# An antibody Fv against a two-sided charged patch on a copper-binding protein

How do you grip a surface that is basic on one side and acidic on the other? The site on this periplasmic copper-binding protein from Pseudomonadota sets lysines on β-strands beside a loop rich in carboxylates, with a small patch of methionine, threonine and valine close by. A binder has to replace the water around those charges while fitting what little nonpolar surface there is.

Target sequence: MVKGEVKKIDEPAGKITMKHGPIKNLDMDEDGMTMVFRVQDPAMLKQVKVGDKVQFQAERATAGITVTKIEKQK

Starting Fv: VH: QVQLVQSGAEVKKPGASVKVSCKAFGYGSTDRGIHWVRQAPGQGLEWVGWISRGGKNINYAQKFQGRVTMTRDTSISTAYMELSRLRSDDTAVYYCARPLEPDSNRYIWGQGTMVTVSS VL: DIQMTQSPSSVSASVGDRVTIACRASESILNELNWYQQRPGKAPQLLIYAASNLDSGVPSRFSGSGSGTDFTLTINSLQPEDFATYYCQQVLYYNWTFGGGTKLEIK

Backbone model:
């Protein structure tokens, strides 16, 4: 699970912008980087809002880097 | 305080290459991604590219794709930018920059390296 | 890429004047905007980060406001040392983009 902060949500496009820590399975070694992710399931976007601190999983997919799991940090 | 110190001024002929260094000094600093920005005389600021803290991720501005190479040696806290096939319009001051602190919008900049390309 | 449009490109003003410089982003950058001051022959110096926070040591006559796409730098009661070029910068994404600059000149 990767730490993130939700910066923007684009529900119609199925995309979420997050500032995130390193993503080891994607060979991303920088922290504090802001990226746009696709979501695997549009319902994930209804579980979070801008400003939320989250933990997530992402993978490379044909259409782009895709969030496969997301949950609010406690 | 973290400080970025760049290599000295360079004078080059068209068609040559230049390699500028940017070394980080200071207690408590963490290695961070390094941005490169240039400014031609009398002109604005232009982003050249970025290399991640470990050097695994690199992005170049489209204008420089194919002519610029960014590398780093984390063992000596130094980043490098090499620009090849130089033209007179590559004459500029080249800056490196990085975040002052984790998760900070505050960036520190090197002093700049003047690269002059003249026939 | 996010385009940053800065206006005006130059302004003439007198010591004591109030000057306002605008910066517009082509899409929302939240509050992820920095302002820099650059004097001739010097590196850019950070004035304001996160749209409205003064960097350490910056005089209180400088202020920043705005969020989303529209941002403003205001200098109240200009001093002789304020005649310089000012740049805005989006830092939401790592592929930085800068405004074209505003040259502030004496009269």
């Amino acid at each position: 699970m990767v730490k993130g902060e939700v910066k923007k949500i684009d529900e119609p496009a199925g995309k979420i912008t997050m500032k995130h820590g390193p993503i080891k399975n994607l060979d991303m070694d920088e922290d504090g980087m802001t990226m746009v992710f696709r979501v695997q399931d549009p319902a994930m976007l209804k579980q979070v809002k801008v400003g939320d601190k989250v933990q997530f999983q992402a993978e490379r997919a044909t259409a782009g880097i895709t969030v496969t799991k997301i949950e609010k940090q406690k | 305080q973290v400080q970025l110190v760049q290599s000295g001024a360079e004078v080059k002929k068209p068609g040559a290459s230049v390699k500028v260094s940017c070394k980080a000094f200071g207690y408590g600093s963490t290695d961070r991604g390094i941005h490169w920005v240039r400014q031609a005389p009398g002109q604005g600021l232009e982003w050249v590219g970025w290399i991640s803290r470990g050097g695994k991720n690199i992005n170049y501005a489209q204008k420089f794709q194919g002519r610029v190479t960014m590398t780093r040696d984390t063992s000596i806290s130094t980043a490098y930018m090499e620009l090849s096939r130089l033209r007179s319009d590559d004459t500029a001051v080249y800056y490196c920059a990085r975040p002052l602190e984790p998760d900070s919008n505050r960036y520190i900049w090197g002093q700049g390296t003047m690269v002059t390309v003249s026939s | 890429d996010i385009q940053m449009t800065q206006s005006p490109s130059s302004v003439s003003a007198s010591v004591g004047d109030r000057v306002t410089i605008a910066c517009r982003a082509s899409e929302s950058i939240l509050n992820e905007l920095n302002w820099y001051q650059q004097r001739p022959g010097k590196a850019p110096q950070l004035l304001i980060y996160a749209a409205s926070n003064l960097d350490s040591g910056v005089p209180s006559r400088f202020s920043g406001s705005g969020s989303g796409t529209d941002f403003t730098l205001t200098i109240n009661s200009l001093q002789p040392e304020d005649f310089a070029t000012y740049y805005c910068q989006q830092v939401l994404y790592y592929n930085w983009t800068f405004g074209g600059g505003t040259k502030l000149e004496i009269k």

The structures and the direction of every change in binding are computed, and none has been checked by experiment. Numbering is sequential along each chain, not by an antibody scheme.

In the starting model, the heavy chain's CDR-H1 and CDR-H2 hold the target's acidic loop from Asp27 to Glu30. The light chain covers the strands, with CDR-L1 at target Lys7 and Lys8 and CDR-L3 over Thr17, Met33, Thr34 and Val36. Each step mutates the best variant so far, the working design, and is compared with it.

## Step 1: light-chain Leu92Ile

In silico, light-chain Leu92Ile should lower affinity for the target. The leucine in CDR-L3 rests against target Thr34, while the isoleucine variant cannot be placed reliably. Branching closer to the backbone may fit poorly here, and the leucine stays.

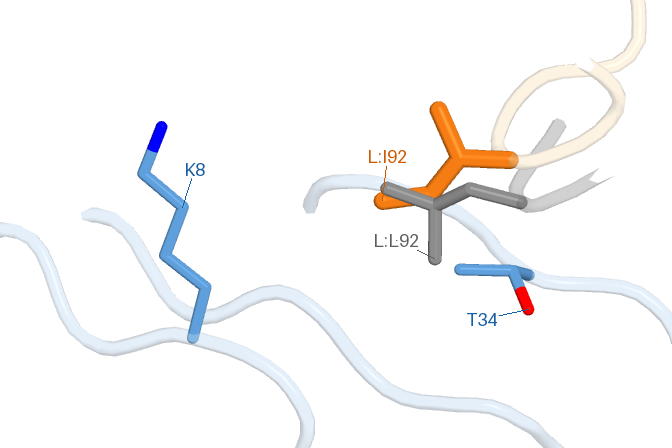
Light-chain Leu92Ile, with the old side chain in gray, the new one in orange, and target Lys8 and Thr34 in blue. Only one of the repeated predictions is pictured each time, with dashes for its possible hydrogen bonds; the text counts only contacts that most of the models share.

## Step 2: heavy-chain Arg32Tyr/Gly55Lys

After heavy-chain Arg32Tyr/Gly55Lys, the binder is predicted to hold the target far more loosely than the working design does. Arg32 only grazes target Glu30, as Gly55 does target Asp29, and the variant has no dependable pose. This step cannot divide the blame, and both mutations are dropped.

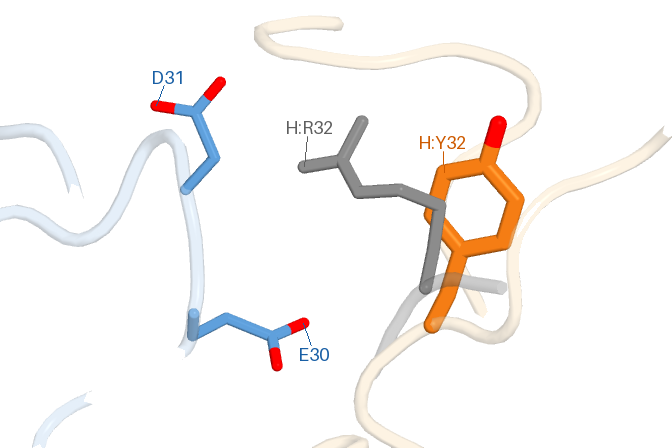
Heavy-chain Arg32Tyr beside target Glu30 and Asp31.

## Step 3: light-chain Tyr94Trp

Here's the takeaway for light-chain Tyr94Trp: predicted binding deteriorates sharply. The tyrosine lies against target Met33, a favorable pairing of aromatic ring and thioether. An indole may be too bulky, though there is no trustworthy model of the variant to show it. Tyr94 stays.

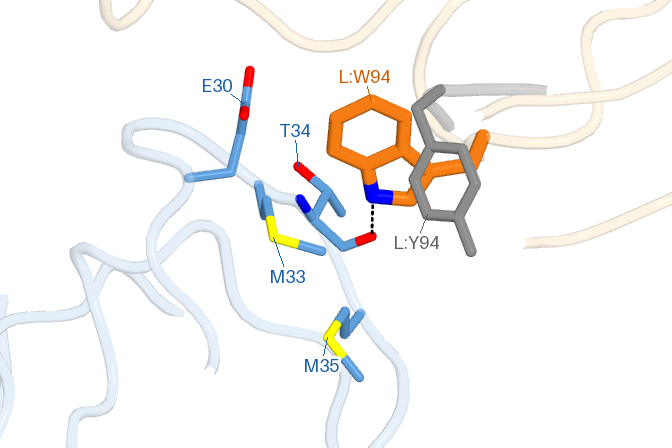
Light-chain Tyr94Trp with target Glu30, Met33, Thr34 and Met35.

## Step 4: heavy-chain Arg53Lys/light-chain Tyr93Arg

By computation, heavy-chain Arg53Lys/light-chain Tyr93Arg should lower affinity substantially. Arg53 leans on target Glu30 and hydrogen-bonds to it through the backbone, while Tyr93 covers target Thr17, Thr34 and Val36. The variant finds no convincing pose. Putting a charge on that uncharged patch could be costly, but so could losing the heavy-chain arginine, and neither mutation is kept.

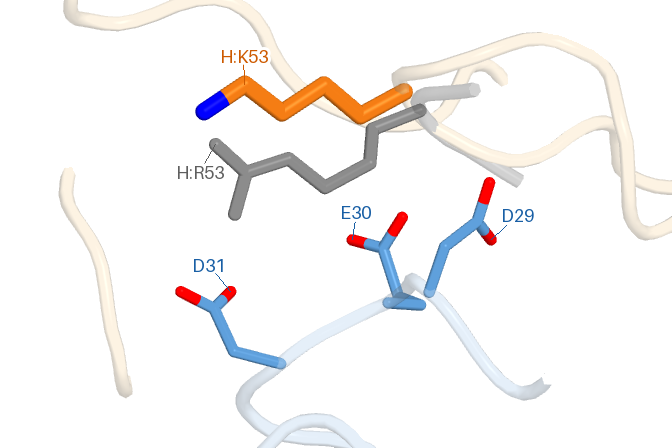
Heavy-chain Arg53Lys laid onto the earlier design's pose, near target Asp29, Glu30 and Asp31.

## Step 5: heavy-chain Arg32His

After heavy-chain Arg32His, the modelled grip is much looser than the working design's. The arginine makes only glancing contact with target Glu30, and the histidine variant's placement is uncertain, so the contacts do not explain the loss. Arg32 remains.

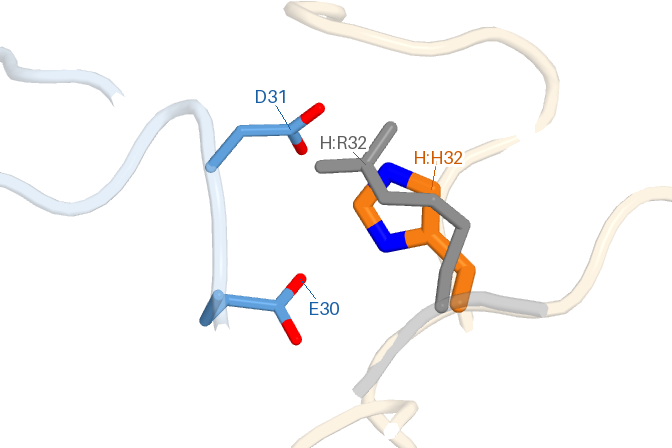
Heavy-chain Arg32His laid onto the earlier design's pose, near target Glu30 and Asp31.

## Step 6: heavy-chain Gly54Lys

The takeaway for heavy-chain Gly54Lys is that predicted binding holds steady. The glycine's backbone hydrogen bond to target Asp29 gives way to lysine packing against that residue, and heavy-chain Lys56 picks up a backbone bond to it. This looks like an even trade, and the glycine is retained.

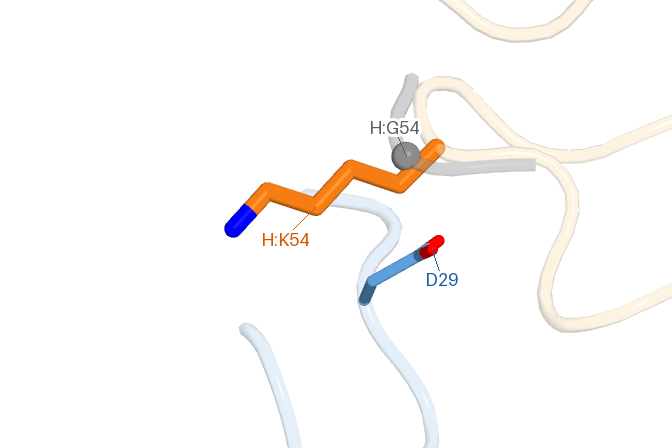
Heavy-chain Gly54Lys next to target Asp29.

## Step 7: light-chain Leu30Val

In silico, light-chain Leu30Val should raise affinity considerably. The leucine lay against target Lys7, whereas the shorter valine touches Lys8, and light-chain Leu92 now reaches Lys7. A salt bridge from heavy-chain Asp103 to target Lys19 is lost. Lysines offer long aliphatic stems, and the smaller residue plausibly lets the light-chain loops settle better against them. Val30 enters the working design.

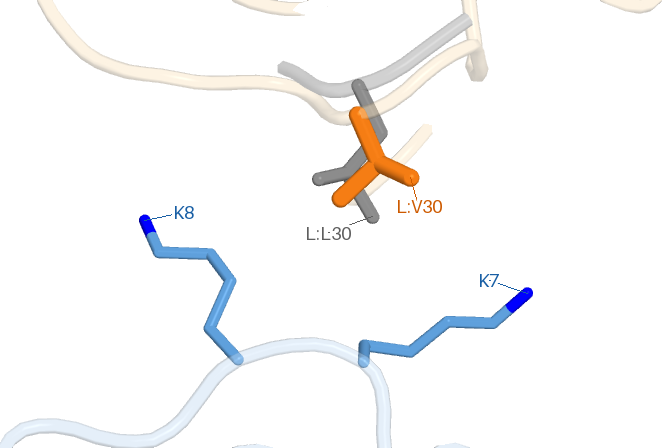
Light-chain Leu30Val with target Lys7 and Lys8.

## Step 8: heavy-chain Asp103Tyr/light-chain Leu92Phe

After heavy-chain Asp103Tyr/light-chain Leu92Phe, the binder is expected to hold on more tightly than the working design does. Asp103 in CDR-H3 sat near the like charge of target Asp31. The tyrosine hydrogen-bonds to that carboxylate and to the target's Gly21 backbone, makes a backbone bond to Lys19, and lies along Lys19, His20, Asp31 and Gly32.

Light-chain Phe92 keeps the leucine's contacts with target Lys7 and Thr34, including a backbone bond to Thr34, and extends to Lys8 and Thr17. Light-chain Glu32 gains a salt bridge to target Lys19, while light-chain Val30 eases off target Lys8. Either aromatic could account for the gain on this evidence, and both are carried forward.

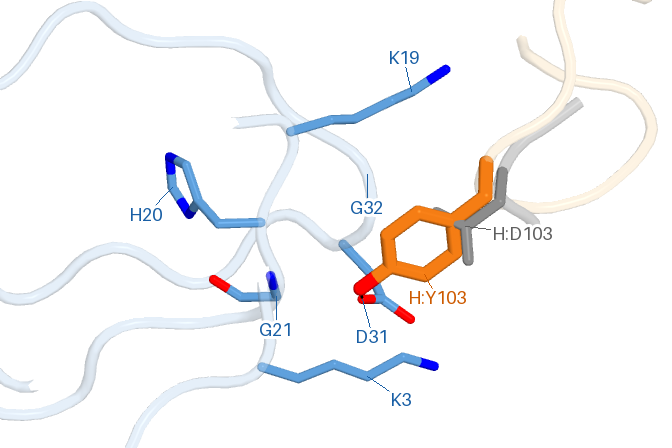
Heavy-chain Asp103Tyr among target Lys19, His20, Gly21, Asp31 and Gly32.

## Step 9: light-chain Glu32Asp

The takeaway for light-chain Glu32Asp: computed binding deteriorates badly. Glutamate bridges target Lys7 and Lys19, but aspartate, a methylene shorter, reaches only Lys7. The heavy chain shifts too: Asn57 and Tyr103 lose hydrogen bonds to the target backbone, while Arg53 gains one and Asn105 bonds to target Lys19. The shorter reach may therefore unsettle the wider interface. Glu32 stays.

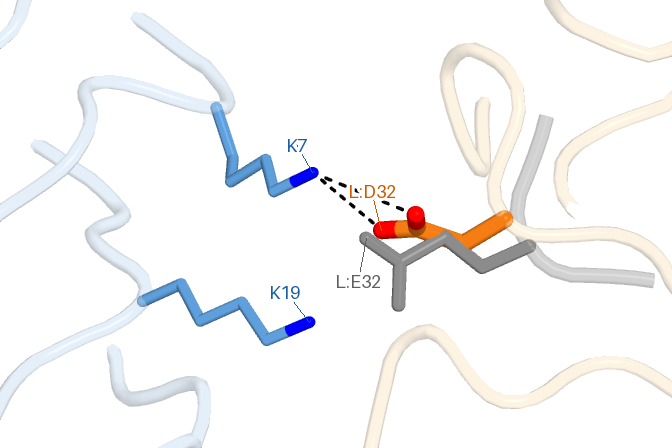
Light-chain Glu32Asp with target Lys7 and Lys19.

## Step 10: light-chain Tyr93Leu

In the calculation, light-chain Tyr93Leu should lower affinity greatly. The tyrosine covers target Thr34 and Val36, and the leucine variant yields no reliable complex. Hydrophobicity alone seems insufficient, perhaps because a flat ring suits the strand surface better. The mutation is set aside.

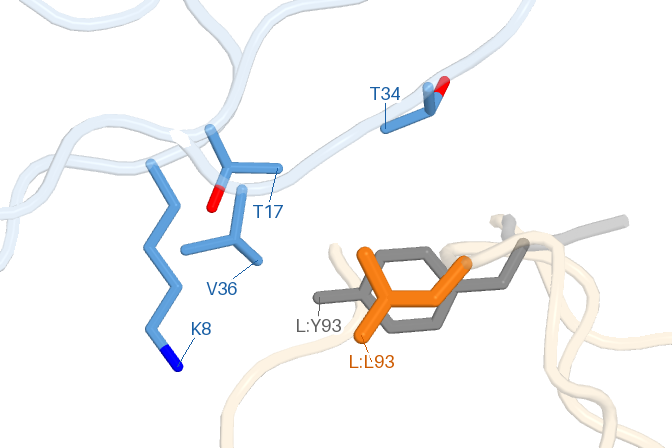
Light-chain Tyr93Leu with target Lys8, Thr17, Thr34 and Val36.

## Step 11: light-chain Val30Asp/Tyr93Trp

After light-chain Val30Asp/Tyr93Trp, the predicted hold is far looser than the working design's. Val30 by now only brushes target Lys7 and Lys8, Tyr93 sits on target Thr34 and Val36, and the variant cannot be positioned with confidence. Desolvating a carboxylate or accommodating an indole could each be responsible, and both mutations are discarded.

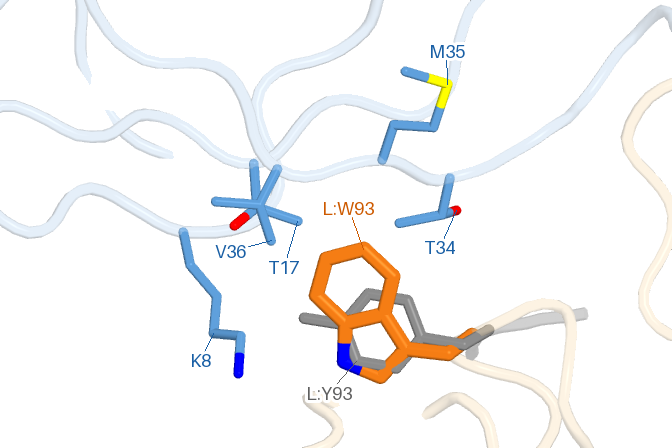
Light-chain Tyr93Trp laid onto the earlier design's pose, near target Thr17, Thr34 and Val36.

## Step 12: heavy-chain Lys56Arg

For heavy-chain Lys56Arg, the upshot is that modelled binding holds steady. Both side chains form a salt bridge with target Asp27 and rest against Asp29, so either long cation appears to serve at the acidic loop. The working design keeps lysine.

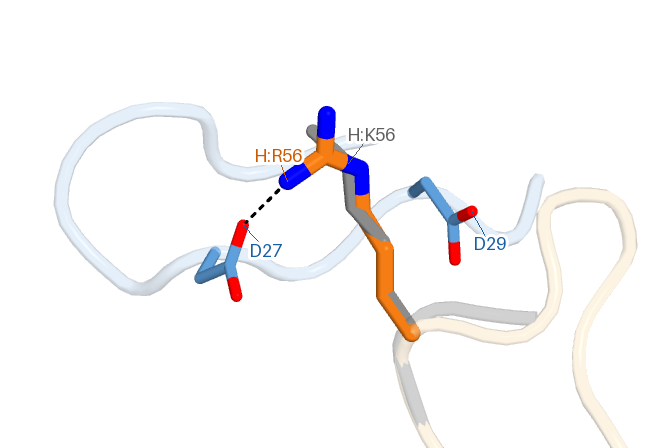
Heavy-chain Lys56Arg with target Asp27 and Asp29.

## Step 13: heavy-chain Asn57Gln

In silico, heavy-chain Asn57Gln should raise affinity. Asparagine hydrogen-bonds to the target backbone at Asp27 and Asp29. Glutamine bonds to it at Asp29 and Glu30 and also lies against Met28. The extra methylene probably adds nonpolar contact while leaving the amide free to engage the loop's main chain. Gln57 joins the working design.

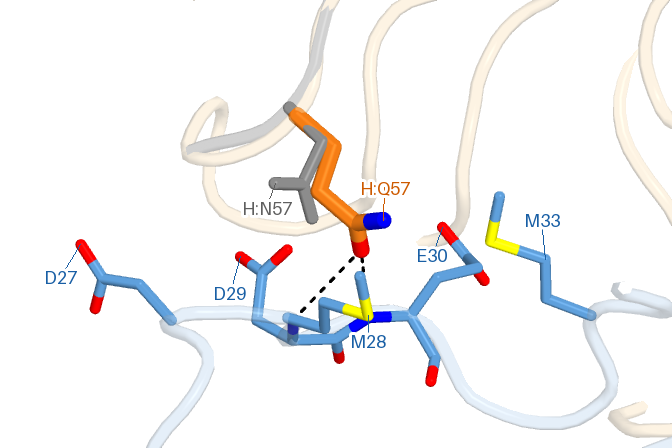
Heavy-chain Asn57Gln with target Asp27, Met28, Asp29, Glu30 and Met33.

## Step 14: heavy-chain Arg32Tyr

After heavy-chain Arg32Tyr, the binder is predicted to hold on about as tightly as the working design does. Tyrosine, like arginine, merely skims target Glu30, and it is not adopted. This points toward Gly55Lys as the problem in step 2, although the background has since changed. Why histidine fared so much worse remains unexplained.

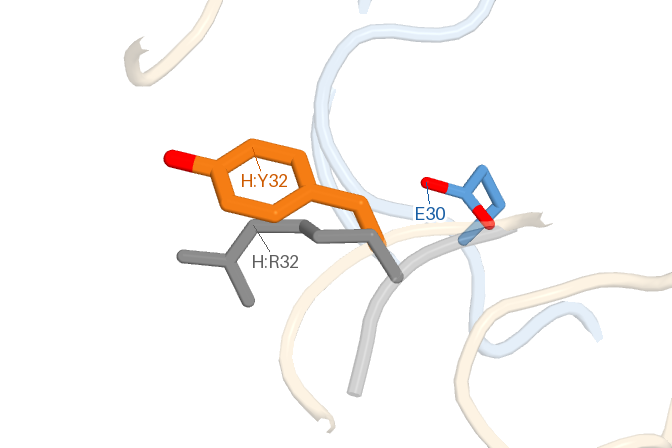
Heavy-chain Arg32Tyr beside target Glu30.

## Step 15: heavy-chain Tyr103Asp

Here's the takeaway for heavy-chain Tyr103Asp: predicted binding holds steady. The tyrosine's whole network around target Lys19 and Asp31 disappears, the aspartate makes no lasting contact, and light-chain Glu32 loses its bridge to Lys19. Those contacts apparently add little net benefit, which suggests that light-chain Phe92 drove the gain in step 8. It also implies that losing the Lys19 bridge does not by itself explain step 9. Tyr103 is retained.

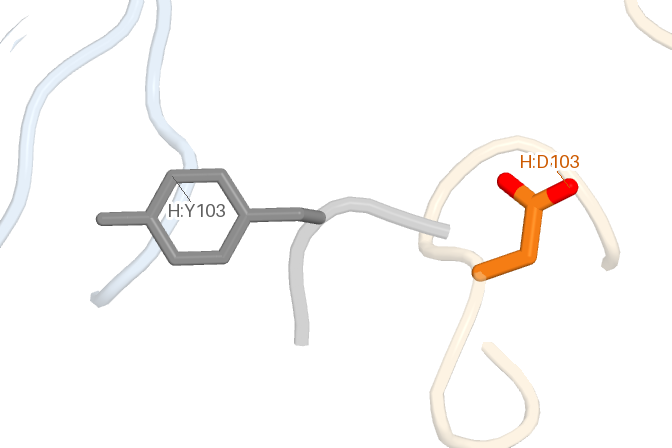
Heavy-chain Tyr103Asp, with the old binder laid onto the new pose and no target residue near enough to draw.

## Step 16: heavy-chain Asn105Tyr

By computation, heavy-chain Asn105Tyr should not alter affinity. Asparagine scarcely reaches target Lys19, and tyrosine only brushes Lys7 and Lys19. The added ring seems to find nothing to settle on, so Asn105 stays.

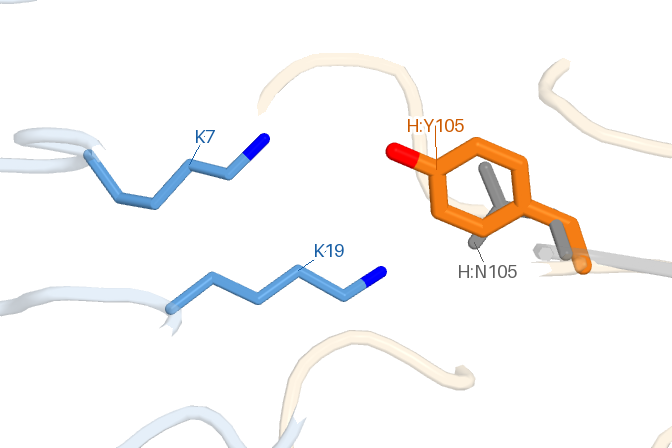
Heavy-chain Asn105Tyr with target Lys7 and Lys19.

## Step 17: light-chain Glu27Asp

After light-chain Glu27Asp, the modelled grip is about as tight as the working design's. Either acid forms the salt bridge to target Lys8, so length appears to matter less here than at light-chain position 32. The glutamate is kept.

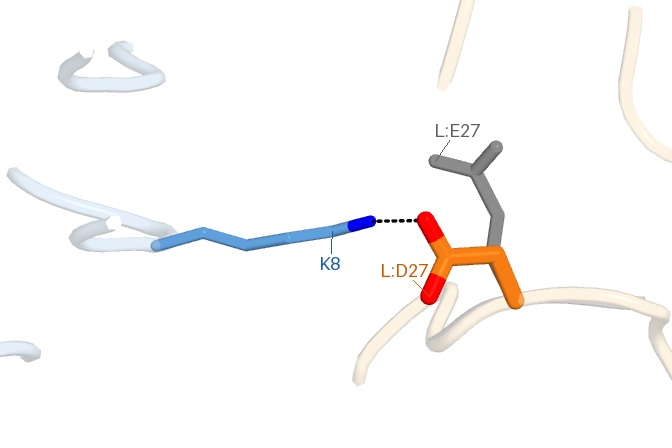
Light-chain Glu27Asp next to target Lys8.

## Step 18: heavy-chain Gly54Asn/light-chain Glu32Tyr

For heavy-chain Gly54Asn/light-chain Glu32Tyr, the upshot is that predicted binding deteriorates severely. Tyrosine touches and hydrogen-bonds to target Lys7 but gives up the glutamate's salt bridges to Lys7 and Lys19. Asn54 replaces the glycine's backbone bond to target Asp29 with its own hydrogen bond and packing. Meanwhile heavy-chain Arg53 and Lys56 come away from Asp29, and Lys56 loses its bridge to target Asp27. Charge pairing suffers on both sides of the site, so neither mutation can be singled out, and neither is kept.

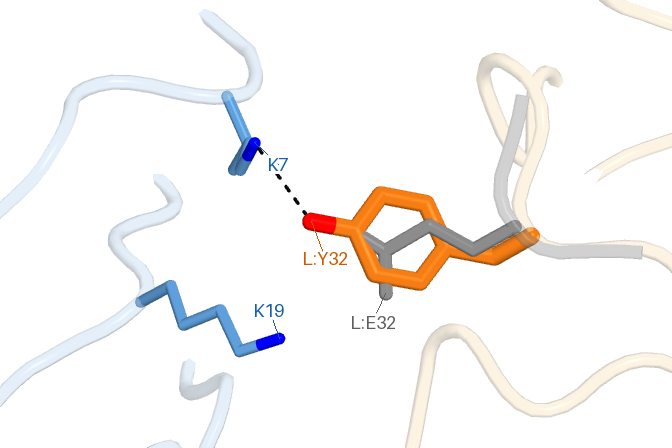
Light-chain Glu32Tyr with target Lys7 and Lys19.

## The resulting design and what the target wants

The best design carries light-chain Leu30Val/Leu92Phe and heavy-chain Asn57Gln/Asp103Tyr. It is predicted to bind far better than the start, with a confidently modelled interface.

Final Fv: VH: QVQLVQSGAEVKKPGASVKVSCKAFGYGSTDRGIHWVRQAPGQGLEWVGWISRGGKQINYAQKFQGRVTMTRDTSISTAYMELSRLRSDDTAVYYCARPLEPYSNRYIWGQGTMVTVSS VL: DIQMTQSPSSVSASVGDRVTIACRASESIVNELNWYQQRPGKAPQLLIYAASNLDSGVPSRFSGSGSGTDFTLTINSLQPEDFATYYCQQVFYYNWTFGGGTKLEIK

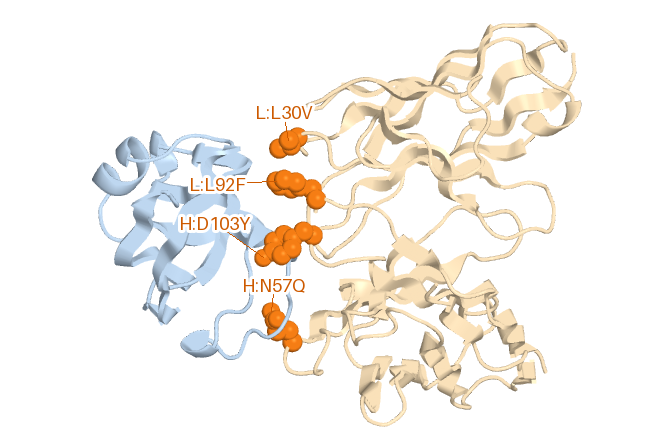
The whole final complex, with the target in pale blue, the binder in pale orange and the side chains that differ from the start as orange spheres.

On the strands, the predictions favor a closely fitted aromatic CDR-L3. Light-chain Phe92 meets the target's lysine stems and threonines, Tyr93 covers target Thr34 and Val36, and Tyr94 rests on target Met33. In CDR-L1 they favor a compact valine at 30, a full-length glutamate at 32 facing target Lys7 and Lys19, and either acid at 27 facing Lys8.

At the acidic loop, they favor heavy-chain glutamine at 57 to engage the target backbone and either lysine or arginine at 56 opposite target Asp27. Heavy-chain Gly33, Trp50, Ser52, Arg53 and Gly54 complete the hold on target Asp29 and Glu30, though the first three were never varied. Heavy-chain positions 103 and 105 tolerate the swaps tried, however extensive the contacts of Tyr103 look.

The predictions argue against isoleucine at light-chain 92, replacing either CDR-L3 tyrosine, shortening light-chain Glu32, and histidine at heavy-chain 32. Less directly, they also disfavor lysine at heavy-chain 55 and removing the charge at light-chain 32. Charged as this site is, the predicted gains come chiefly from the length and shape of uncharged side chains.